# Substitutions in a minibinder against a flavodoxin domain-containing protein

The target is a flavodoxin domain-containing protein from Clostridia, shown here as a sequence that may be one domain of the full protein, and the binder is a 63-residue minibinder.

Target sequence: MSKTVIIYKTKYNNTKKYAGWLAIKINADLYEISDIKSSDLKNYDTIIFGASIENGYIRGVEFIKDNLEKLKNKNVIVFYVGLGLYSLDEIMMFNFLPTYLYKNIKFFELKGDFNYSKLSFIDKLRVSYGSGKIPSNIANYKDEIKNTNKSNLDPILEFLR

Starting binder sequence: MTKLEQIRARKQALIDELKEVEAEANSIGETAELFAKGFELLDKIRSVNKEEAFQKAIDALNQ

Here is the predicted structure of the unmutated complex.
Amino acid sequence: MSKTVIIYKTKYNNTKKYAGWLAIKINADLYEISDIKSSDLKNYDTIIFGASIENGYIRGVEFIKDNLEKLKNKNVIVFYVGLGLYSLDEIMMFNFLPTYLYKNIKFFELKGDFNYSKLSFIDKLRVSYGSGKIPSNIANYKDEIKNTNKSNLDPILEFLR
Amino acid sequence: MTKLEQIRARKQALIDELKEVEAEANSIGETAELFAKGFELLDKIRSVNKEEAFQKAIDALNQ
């Protein structure tokens, strides 16, 4: 029987919620990134890493990148919680160069809650860019948006089946 | 460097420039000028993304 671990890195609740819901659904071990050592990865056949994204960067992704040898023969999934503003190609450019080293990792984006006034400058730019408007119109954005939902896990659950 | 690698290097340089604009915005405030500069960079990145997509298709035909 294969063993699965979910490792998450987040400053906010969105990633922790998704990681917790997934752990219950698939009966996985669950750790915040600081609570697990890279030496523990040998105990698992499937590694799921979940983190929030900011400015295209996946928080704590170095844990995956620094341990590629330990992950070589494992099923590796990365999910990132964000705003849906970055293509997979952009995520690969920001986090995973050279891309051929990571082509066996499966990536999923999950939408989370956000507060516009707390977004990074680059994320504000991306939210505003499609409208072509200068930031003086930003006051029209709803300050808090709730997107976090268990059903967003369905693509990951289907992949794991 | 392959053609695709050259295109991606240009994209990374634009992304790095966008990070510099963000650093300035964090330092002096999110001014209209900095937003305008950021939009200009996103336009350039969109153009490079189109070049990249075209080159990926060419490379797939030549493999």
């Amino acid at each position: 029987m294969s063993k699965t671990v979910i490792i998450y890195k987040t400053k906010y609740n969105n990633t922790k919620k998704y990681a917790g819901w997934l752990a219950i659904k698939i009966n996985a071990d669950l750790y915040e990134i600081s609570d697990i050592k890279s030496s523990d990865l040998k105990n698992y056949d499937t590694i799921i890493f979940g983190a929030s994204i900011e400015n295209g960067y996946i928080r704590g992704v170095e844990f995956i990148k620094d341990n590629l040898e330990k992950l070589k023969n494992k099923n590796v999934i990365v999910f990132y919680v964000g705003l849906g503003l970055y293509s997979l190609d952009e995520i690969m450019m920001f986090n995973f160069l050279p891309t051929y080293l990571y082509k066996n990792i499966k990536f999923f984006e999950l939408k989370g809650d956000f507060n516009y006034s707390k977004l990074s400058f680059i994320d504000k730019l991306r939210v505003s860019y499609g409208s072509g408007k200068i930031p003086s119109n930003i006051a029209n954005y709803k300050d808090e948006i709730k997107n976090t939902n268990k059903s967003n896990l369905d693509p990951i659950l289907e992949f794991l089946r | 460097m392959t053609k695709l690698e050259q295109i991606r290097a240009r994209k990374q340089a634009l992304i790095d420039e966008l990070k510099e604009v963000e650093a300035e915005a964090n330092s002096i405030g999110e001014t209209a000028e900095l937003f305008a500069k950021g939009f200009e960079l996103l336009d350039k990145i969109r153009s490079v993304n189109k070049e990249e997509a075209f080159q990926k298709a060419i490379d797939a035909l030549n493999q």

All structures and binding outcomes below are computed: the outcomes are estimates drawn from predicted interface scores, and none has been measured.

## 1. Trial 1: L42A

The first substitution replaces Leu42, in the binder's second helix, with alanine. Predicted affinity is lower than that of the baseline, here the starting design, which therefore stands. In the baseline, Leu42 lies against Leu125, Arg126 and Tyr129 of the target. The variant has no reliable predicted placement, so its new contacts cannot be read. Alanine is much smaller than leucine, and probably fills too little of the space between these three residues.

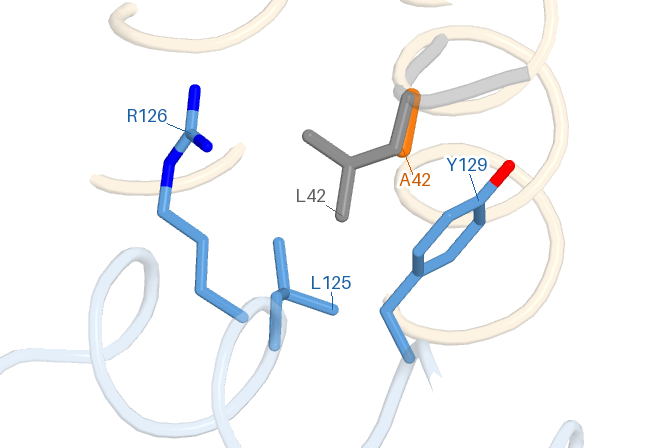
Close-up of L42A laid onto the earlier design's pose, with the old side chain in gray, the new one in orange and target residues Leu125, Arg126 and Tyr129 in blue. Here and below, any dashes link polar atoms that lie close in one sampled model; the discussion ignores those that don't recur across predictions.

## 2. Trial 2: G38A

Gly38, also in helix 2, becomes alanine. The variant scores below the baseline in the predictions, and the glycine is kept. Gly38 makes only slight contact with target Leu125, so little direct contact is at stake. Again the variant's pose is too uncertain to show what alanine touches. One possible reason is size: even one added methyl group may crowd a helix that runs close to the target here.

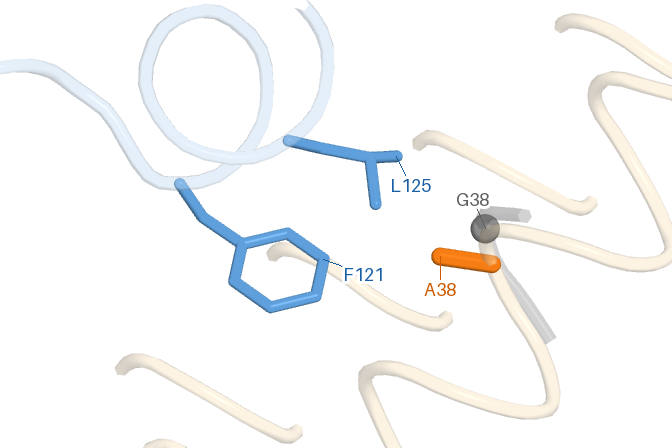
Close-up of G38A, with target residues Phe121 and Leu125.

## 3. Trial 3: E22R

This substitution exchanges Glu22, in helix 1, for arginine. Predicted affinity falls below the baseline, which is unchanged. The Glu22 side chain hydrogen-bonds to the target backbone at Phe121 and Ile122 and also rests against both residues. No trustworthy pose shows whether Arg22 recovers any of this. Arginine is larger and carries the opposite charge, and either difference may be what the site tolerates poorly.

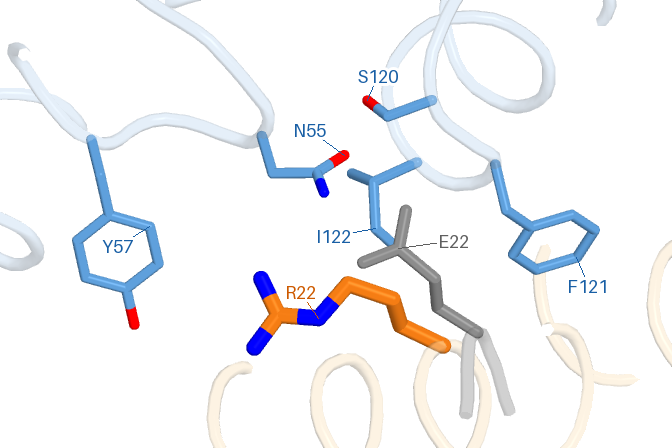
Close-up of E22R, with target residues Asn55, Tyr57, Ser120, Phe121 and Ile122.

## 4. Trial 4: A32P + L42M

Two helix 2 substitutions are made together: Ala32 to proline and Leu42 to methionine. Predicted affinity is about level with the baseline, and neither is carried forward. Ala32 only grazes target Ile134, and Pro32 has no steady contact. Met42 keeps its contacts with Arg126 and Tyr129 but loses Leu125. Elsewhere, Glu30 gains contact with Lys124, while Phe39 gains Pro135 and loses Ile134. Methionine, like leucine, is a sizeable hydrophobic side chain, which may be why much of the contact at position 42 survives; the separate effects of the two changes remain unknown.

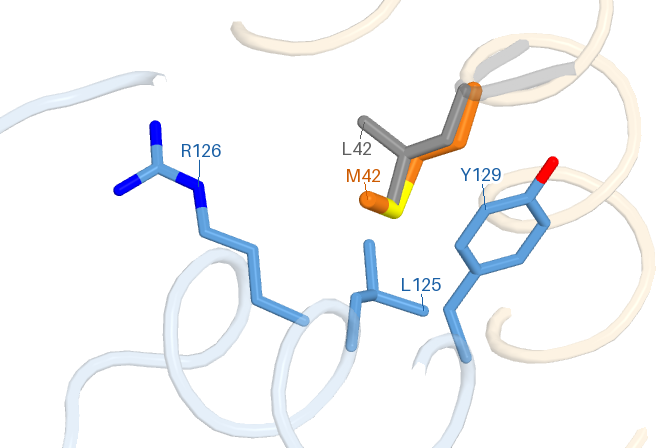
Close-up of L42M, the old binder laid onto the new pose, with target residues Leu125, Arg126 and Tyr129.

## 5. Trial 5: E30M

Glu30, in the loop between the helices, is replaced by methionine. Predicted affinity is far lower, and the baseline keeps its glutamate. Glu30 forms a salt bridge with target Lys124 and also lies against Phe121. The variant's pose is not dependable, but methionine has no charge and cannot form that salt bridge. Its loss is the likeliest reason for the large drop.

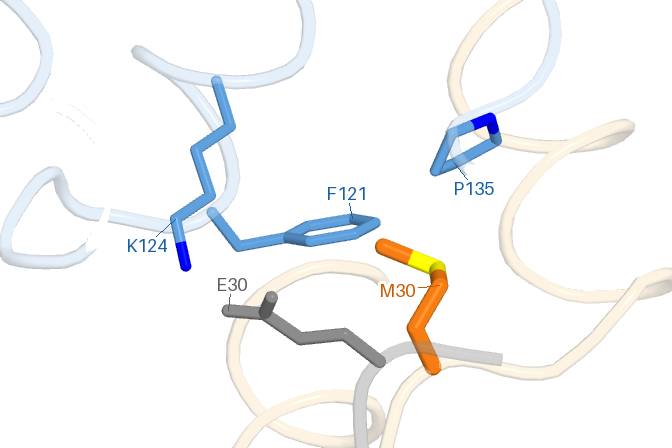
Close-up of E30M laid onto the earlier design's pose, with target residues Phe121, Lys124 and Pro135.

## 6. Trial 6: F39P

In the middle of helix 2, Phe39 becomes proline. The variant scores about the same as the baseline, which is retained. Phe39 touches Leu125, Ser128, Tyr129 and Ile134 of the target; Pro39 touches only Tyr129. In partial exchange, Glu30 gains contact with Lys124 and Leu34 with Phe121. These gains might offset the loss, but the contacts do not settle it. Since proline commonly disrupts helices, this predicted tolerance deserves caution.

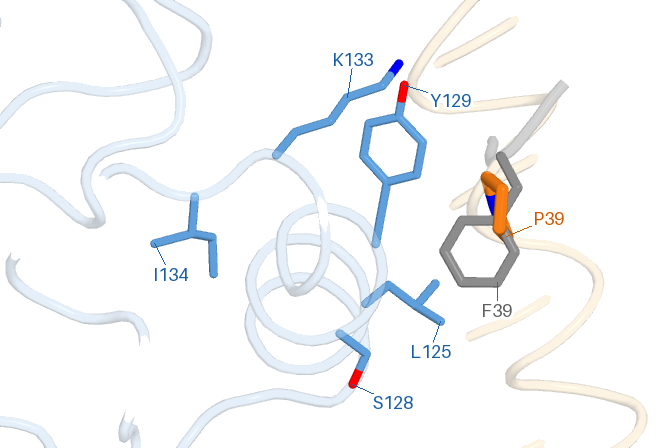
Close-up of F39P, with target residues Leu125, Ser128, Tyr129, Lys133 and Ile134.

## 7. Trial 7: A25L + L34A

This pair enlarges one residue and shrinks another: Ala25 in helix 1 becomes leucine, and Leu34 in helix 2 becomes alanine. Predicted affinity is far below the baseline, so both original residues stay. Ala25 sits against target Phe121, which Leu34 touches only lightly. No firm pose is available for the variant. Leucine may be too bulky at position 25, or alanine too small at 34, but the trial cannot separate the two.

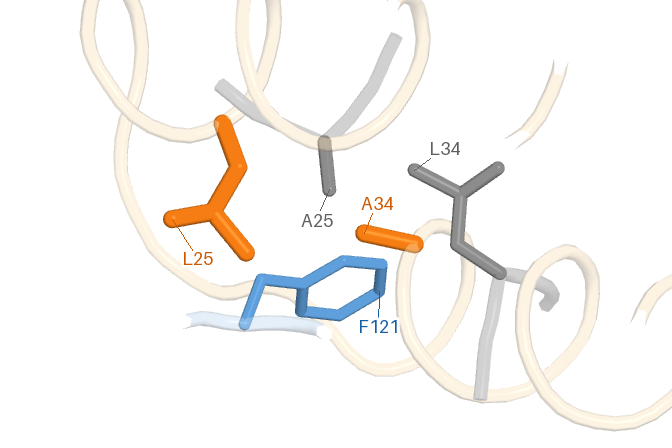
Close-up of A25L + L34A, with target residue Phe121.

## 8. Trial 8: F39Y

Position 39 is revisited with tyrosine in place of phenylalanine. Predicted affinity is essentially unchanged, and Phe39 remains in the baseline. Tyr39 keeps its contacts with Leu125, Ser128 and Tyr129 and adds a hydrogen bond to Ser128, but it no longer reaches Ile134. Glu30 gains contact with Lys124, and Lys50 and Ala53 each gain contact with Phe94. Tyrosine is phenylalanine plus a hydroxyl group, so keeping the aromatic ring probably preserves most of the original interaction.

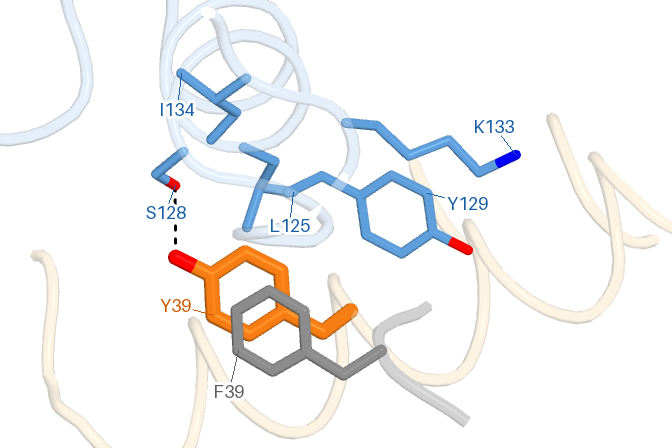
Close-up of F39Y, with target residues Leu125, Ser128, Tyr129, Lys133 and Ile134.

## 9. Trial 9: E30W

Loop residue Glu30 is now replaced by tryptophan. The variant scores far below the baseline in the predictions, which leaves the glutamate in place. The interactions at stake are the same as in E30M: the salt bridge with Lys124 and the contact with Phe121. The new pose is again unreliable. Tryptophan offers a large aromatic surface but no negative charge, so the result fits the view that Lys124 needs an acidic partner.

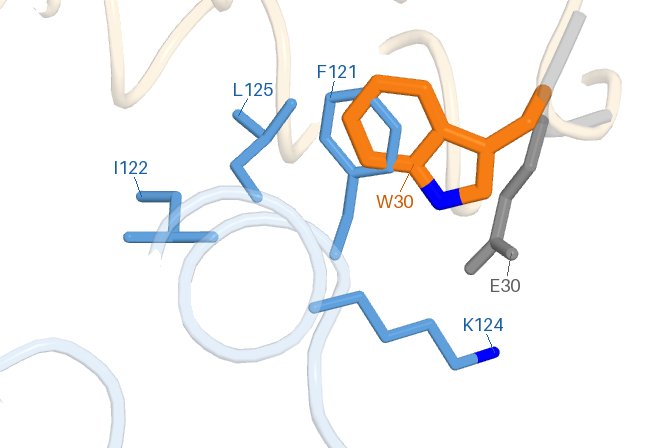
Close-up of E30W laid onto the earlier design's pose, with target residues Phe121, Ile122, Lys124 and Leu125.

## 10. Trial 10: L42K

Leu42 is exchanged for lysine. Predicted affinity is lower, and the baseline does not change. Leucine's hydrophobic contacts with Leu125, Arg126 and Tyr129 are put at risk, and the model does not place the variant with confidence. Lysine is long enough to span the site, but it brings a positive charge close to Arg126. That charge is a plausible reason for the poorer prediction.

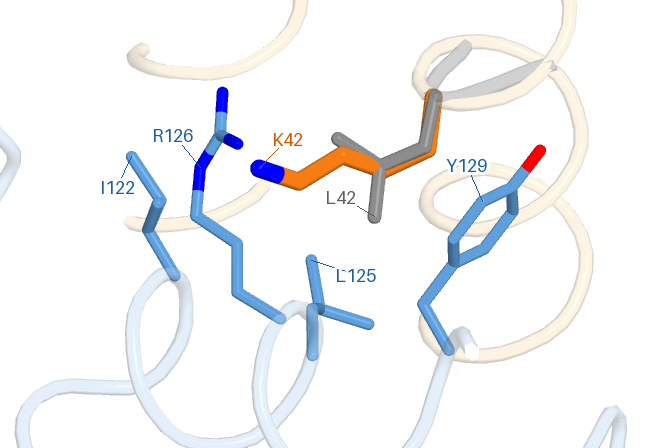
Close-up of L42K laid onto the earlier design's pose, with target residues Ile122, Leu125, Arg126 and Tyr129.

## 11. Trial 11: K11R + F35W

Lys11 in helix 1 becomes arginine, and Phe35 in helix 2 becomes tryptophan. Predicted affinity is higher, and the pair becomes the new baseline. Lys11 has no steady contact, whereas Arg11 touches Tyr57 and hydrogen-bonds to it. Phe35 contacts Phe121, Leu125, Pro135 and Ile138; Trp35 keeps the first two and exchanges the others for Lys124, Ser128 and Ile134. In addition, Glu22 hydrogen-bonds to Ser120, Leu34 meets Phe121 and Arg46 meets Tyr86. The larger aromatic ring and the new polar contact may both help, but their shares cannot be divided.

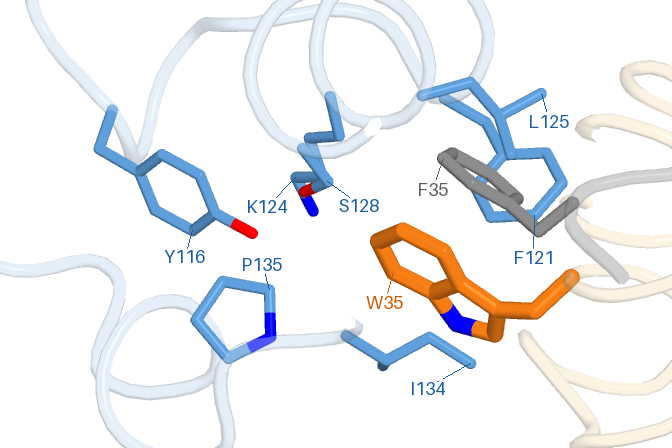
Close-up of F35W, with target residues Tyr116, Phe121, Lys124, Leu125, Ser128, Ile134 and Pro135.

## 12. Trial 12: V21N

Val21, in helix 1, is replaced by asparagine. The variant scores level with the baseline, which is kept. Val21 rests against Phe121, while Asn21 makes only marginal contact with Phe121 and Leu125. The binder also shifts. Arg11 gains Met93, Ile15 gains Phe94 and Lys19 hydrogen-bonds to Tyr57, but the hydrogen bonds from Arg11 to Tyr57 and from Glu22 to Ser120 disappear, as does Trp35's contact with Ile134. Polar asparagine suits Phe121 less well than valine, and the gains elsewhere may compensate.

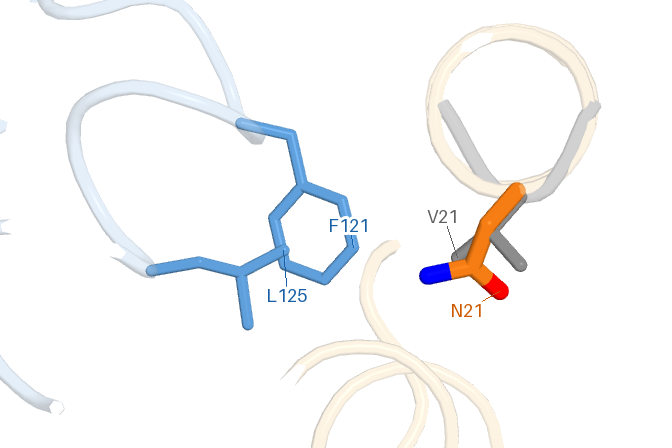
Close-up of V21N, the old binder laid onto the new pose, with target residues Phe121 and Leu125.

## 13. Trial 13: K19F

Lys19, in helix 1, becomes phenylalanine. Predicted affinity rises above the baseline, and Phe19 is carried forward. The lysine only brushes Ile122, whereas the phenylalanine lies against Asn55, Tyr57 and Ile122. The pose shifts, bringing Ile15 onto Met93 and Phe94 and giving Glu22 a hydrogen bond to Asn55 in place of the one to Ser120. Arg11's hydrogen bond to Tyr57 and Arg46's contact with Tyr86 are lost. A hydrophobic aromatic side chain probably suits Tyr57 and Ile122 better than a charged one.

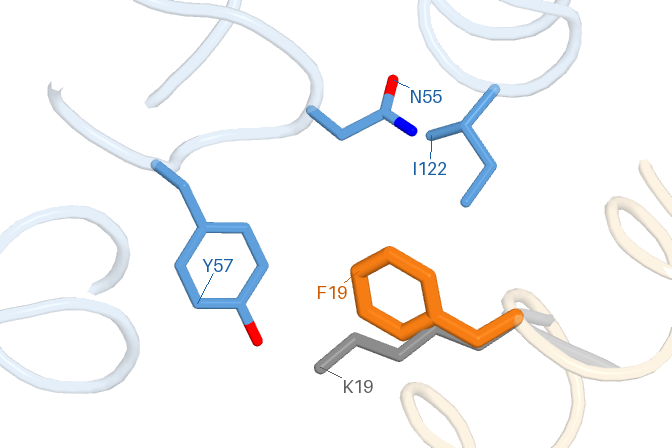
Close-up of K19F, the old binder laid onto the new pose, with target residues Asn55, Tyr57 and Ile122.

## 14. Trial 14: E22F

Glu22 is now changed to phenylalanine. Predicted affinity drops far below the baseline, and the glutamate stays. Glu22 hydrogen-bonds to Asn55 and to the backbone of Phe121 and Ile122. Phe22 still touches Phe121 and Ile122, and adds Ser120, but makes none of those hydrogen bonds. The bulk of the ring may also fit badly here, so contact alone does not rescue the variant.

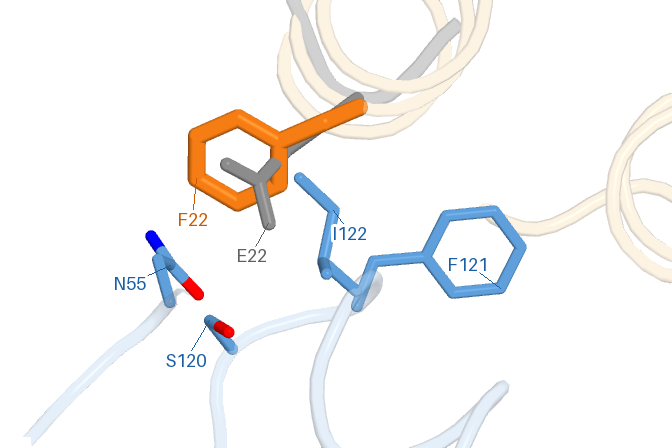
Close-up of E22F, with target residues Asn55, Ser120, Phe121 and Ile122.

## 15. Trial 15: R46Y

Arg46, further along helix 2, becomes tyrosine. The variant scores above the baseline in the predictions and replaces it. Both the old and the new side chain lie against target Tyr129, and the only other listed change is a loss, that of Ile15's contact with Met93. The contacts therefore explain little. An aromatic side chain may simply be a better neighbor for Tyr129 than a charged one.

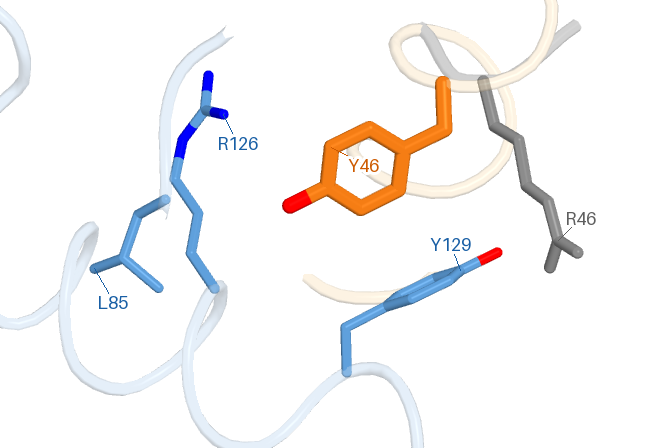
Close-up of R46Y, with target residues Leu85, Arg126 and Tyr129.

## 16. Trial 16: E52I

Glu52, in the later part of helix 2, is replaced by isoleucine. Predicted affinity is higher, and Ile52 joins the baseline. Glu52 sits against Asp89 of the target, placing two negative charges close together. Ile52 keeps the contact without the charge. Arg8 and Arg11 now both form salt bridges with Asp89, and Arg8 also reaches Met93. Relief of the repulsion is a likely contributor, along with these new salt bridges.

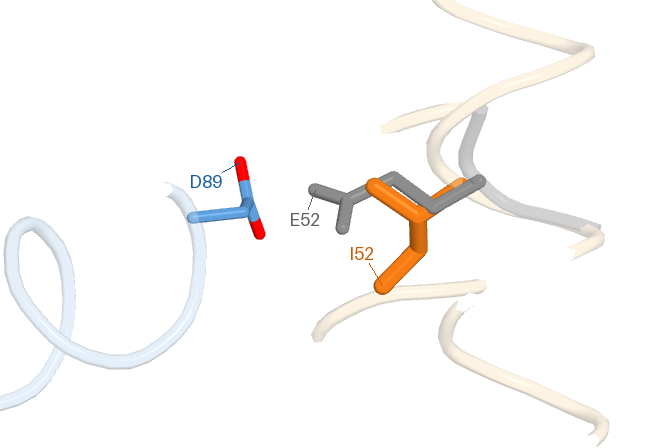
Close-up of E52I, with target residue Asp89.

## 17. Trial 17: E22L

Leucine takes the place of Glu22. Predicted affinity is about equal to the baseline, so the glutamate is retained. Leu22 still touches Phe121 and Ile122 but gives up the hydrogen bonds to Asn55 and to the target backbone. Trp35 gains contact with Ser128. Leucine is hydrophobic and less bulky than phenylalanine, which may let it sit acceptably beside Phe121 and Ile122.

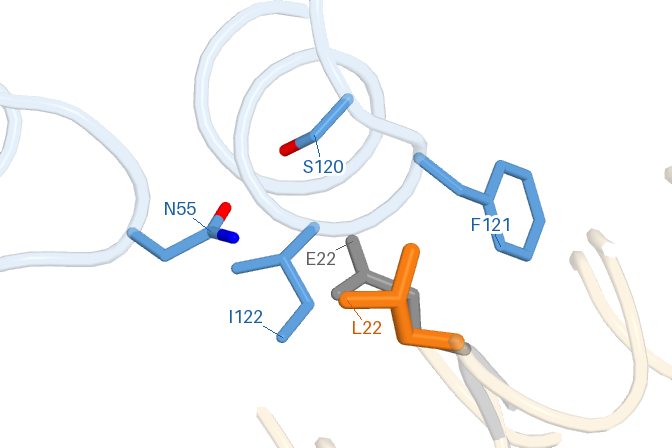
Close-up of E22L, with target residues Asn55, Ser120, Phe121 and Ile122.

## 18. Trial 18: E22Q + N49E

Glu22 becomes glutamine while Asn49, in helix 2, becomes glutamate. The pair scores about the same as the baseline, and neither change is adopted. Gln22 keeps its hydrogen bonds to the backbone of Phe121 and Ile122 but loses the one to Asn55. Asn49 hydrogen-bonds to target Glu90; Glu49 instead hydrogen-bonds to Ser87 and brings a like charge close to Glu90. Ile52 also loses its contact with Asp89. Gains and losses may cancel, but the two substitutions cannot be judged separately.

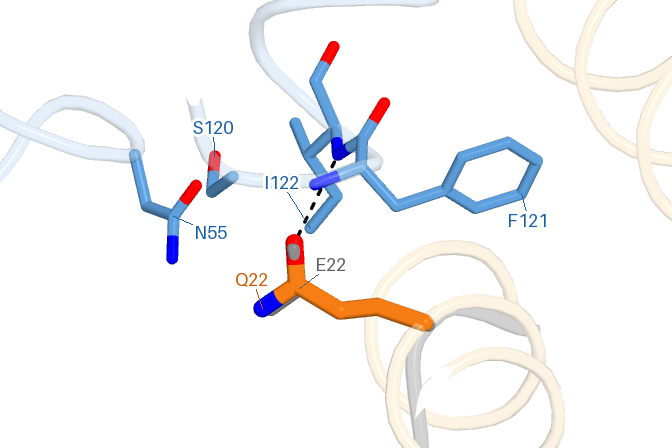
Close-up of E22Q, with target residues Asn55, Ser120, Phe121 and Ile122.

## The final design

The best design is the baseline left by E52I. It carries K11R, F35W, K19F, R46Y and E52I, and its predicted affinity is far higher than that of the starting design.

Final binder sequence: MTKLEQIRARRQALIDELFEVEAEANSIGETAELWAKGFELLDKIYSVNKEIAFQKAIDALNQ

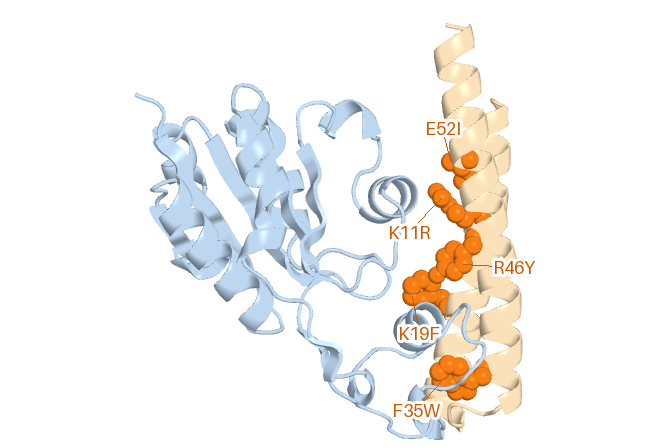
The whole final complex, with the target in pale blue, the binder in pale orange and the side chains that differ from the start as orange spheres.

## What this target wants from a binder

The predictions favor a binder whose two helices surround Phe121 and Leu125 with hydrophobic side chains. Position 42 favors a sizeable, uncharged one: alanine and lysine both score lower, while methionine, tested alongside A32P, holds level. Position 35 accepts tryptophan, though its benefit is not separated from that of K11R. Position 39 is more forgiving, since tyrosine and even proline leave the prediction unchanged. Small residues at 25 and 38 are the safer choice, although the evidence at 25 is tied to L34A.

Aromatic side chains are favored at position 19, beside Tyr57 and Ile122, and at position 46, beside Tyr129. Both replace a positively charged residue.

Charge matters most clearly at position 30, where glutamate pairs with Lys124 and both uncharged replacements are predicted to be far worse. Around Asp89 the reverse holds: the predictions favor removing the binder's own negative charge at position 52 and having arginines at 8 and 11 within reach.

Position 22 calls for restraint. Glutamate hydrogen-bonds well there, yet leucine scores the same without those bonds, as does glutamine in combination with N49E. Arginine and phenylalanine score lower, so bulk seems the more consistent thing to avoid.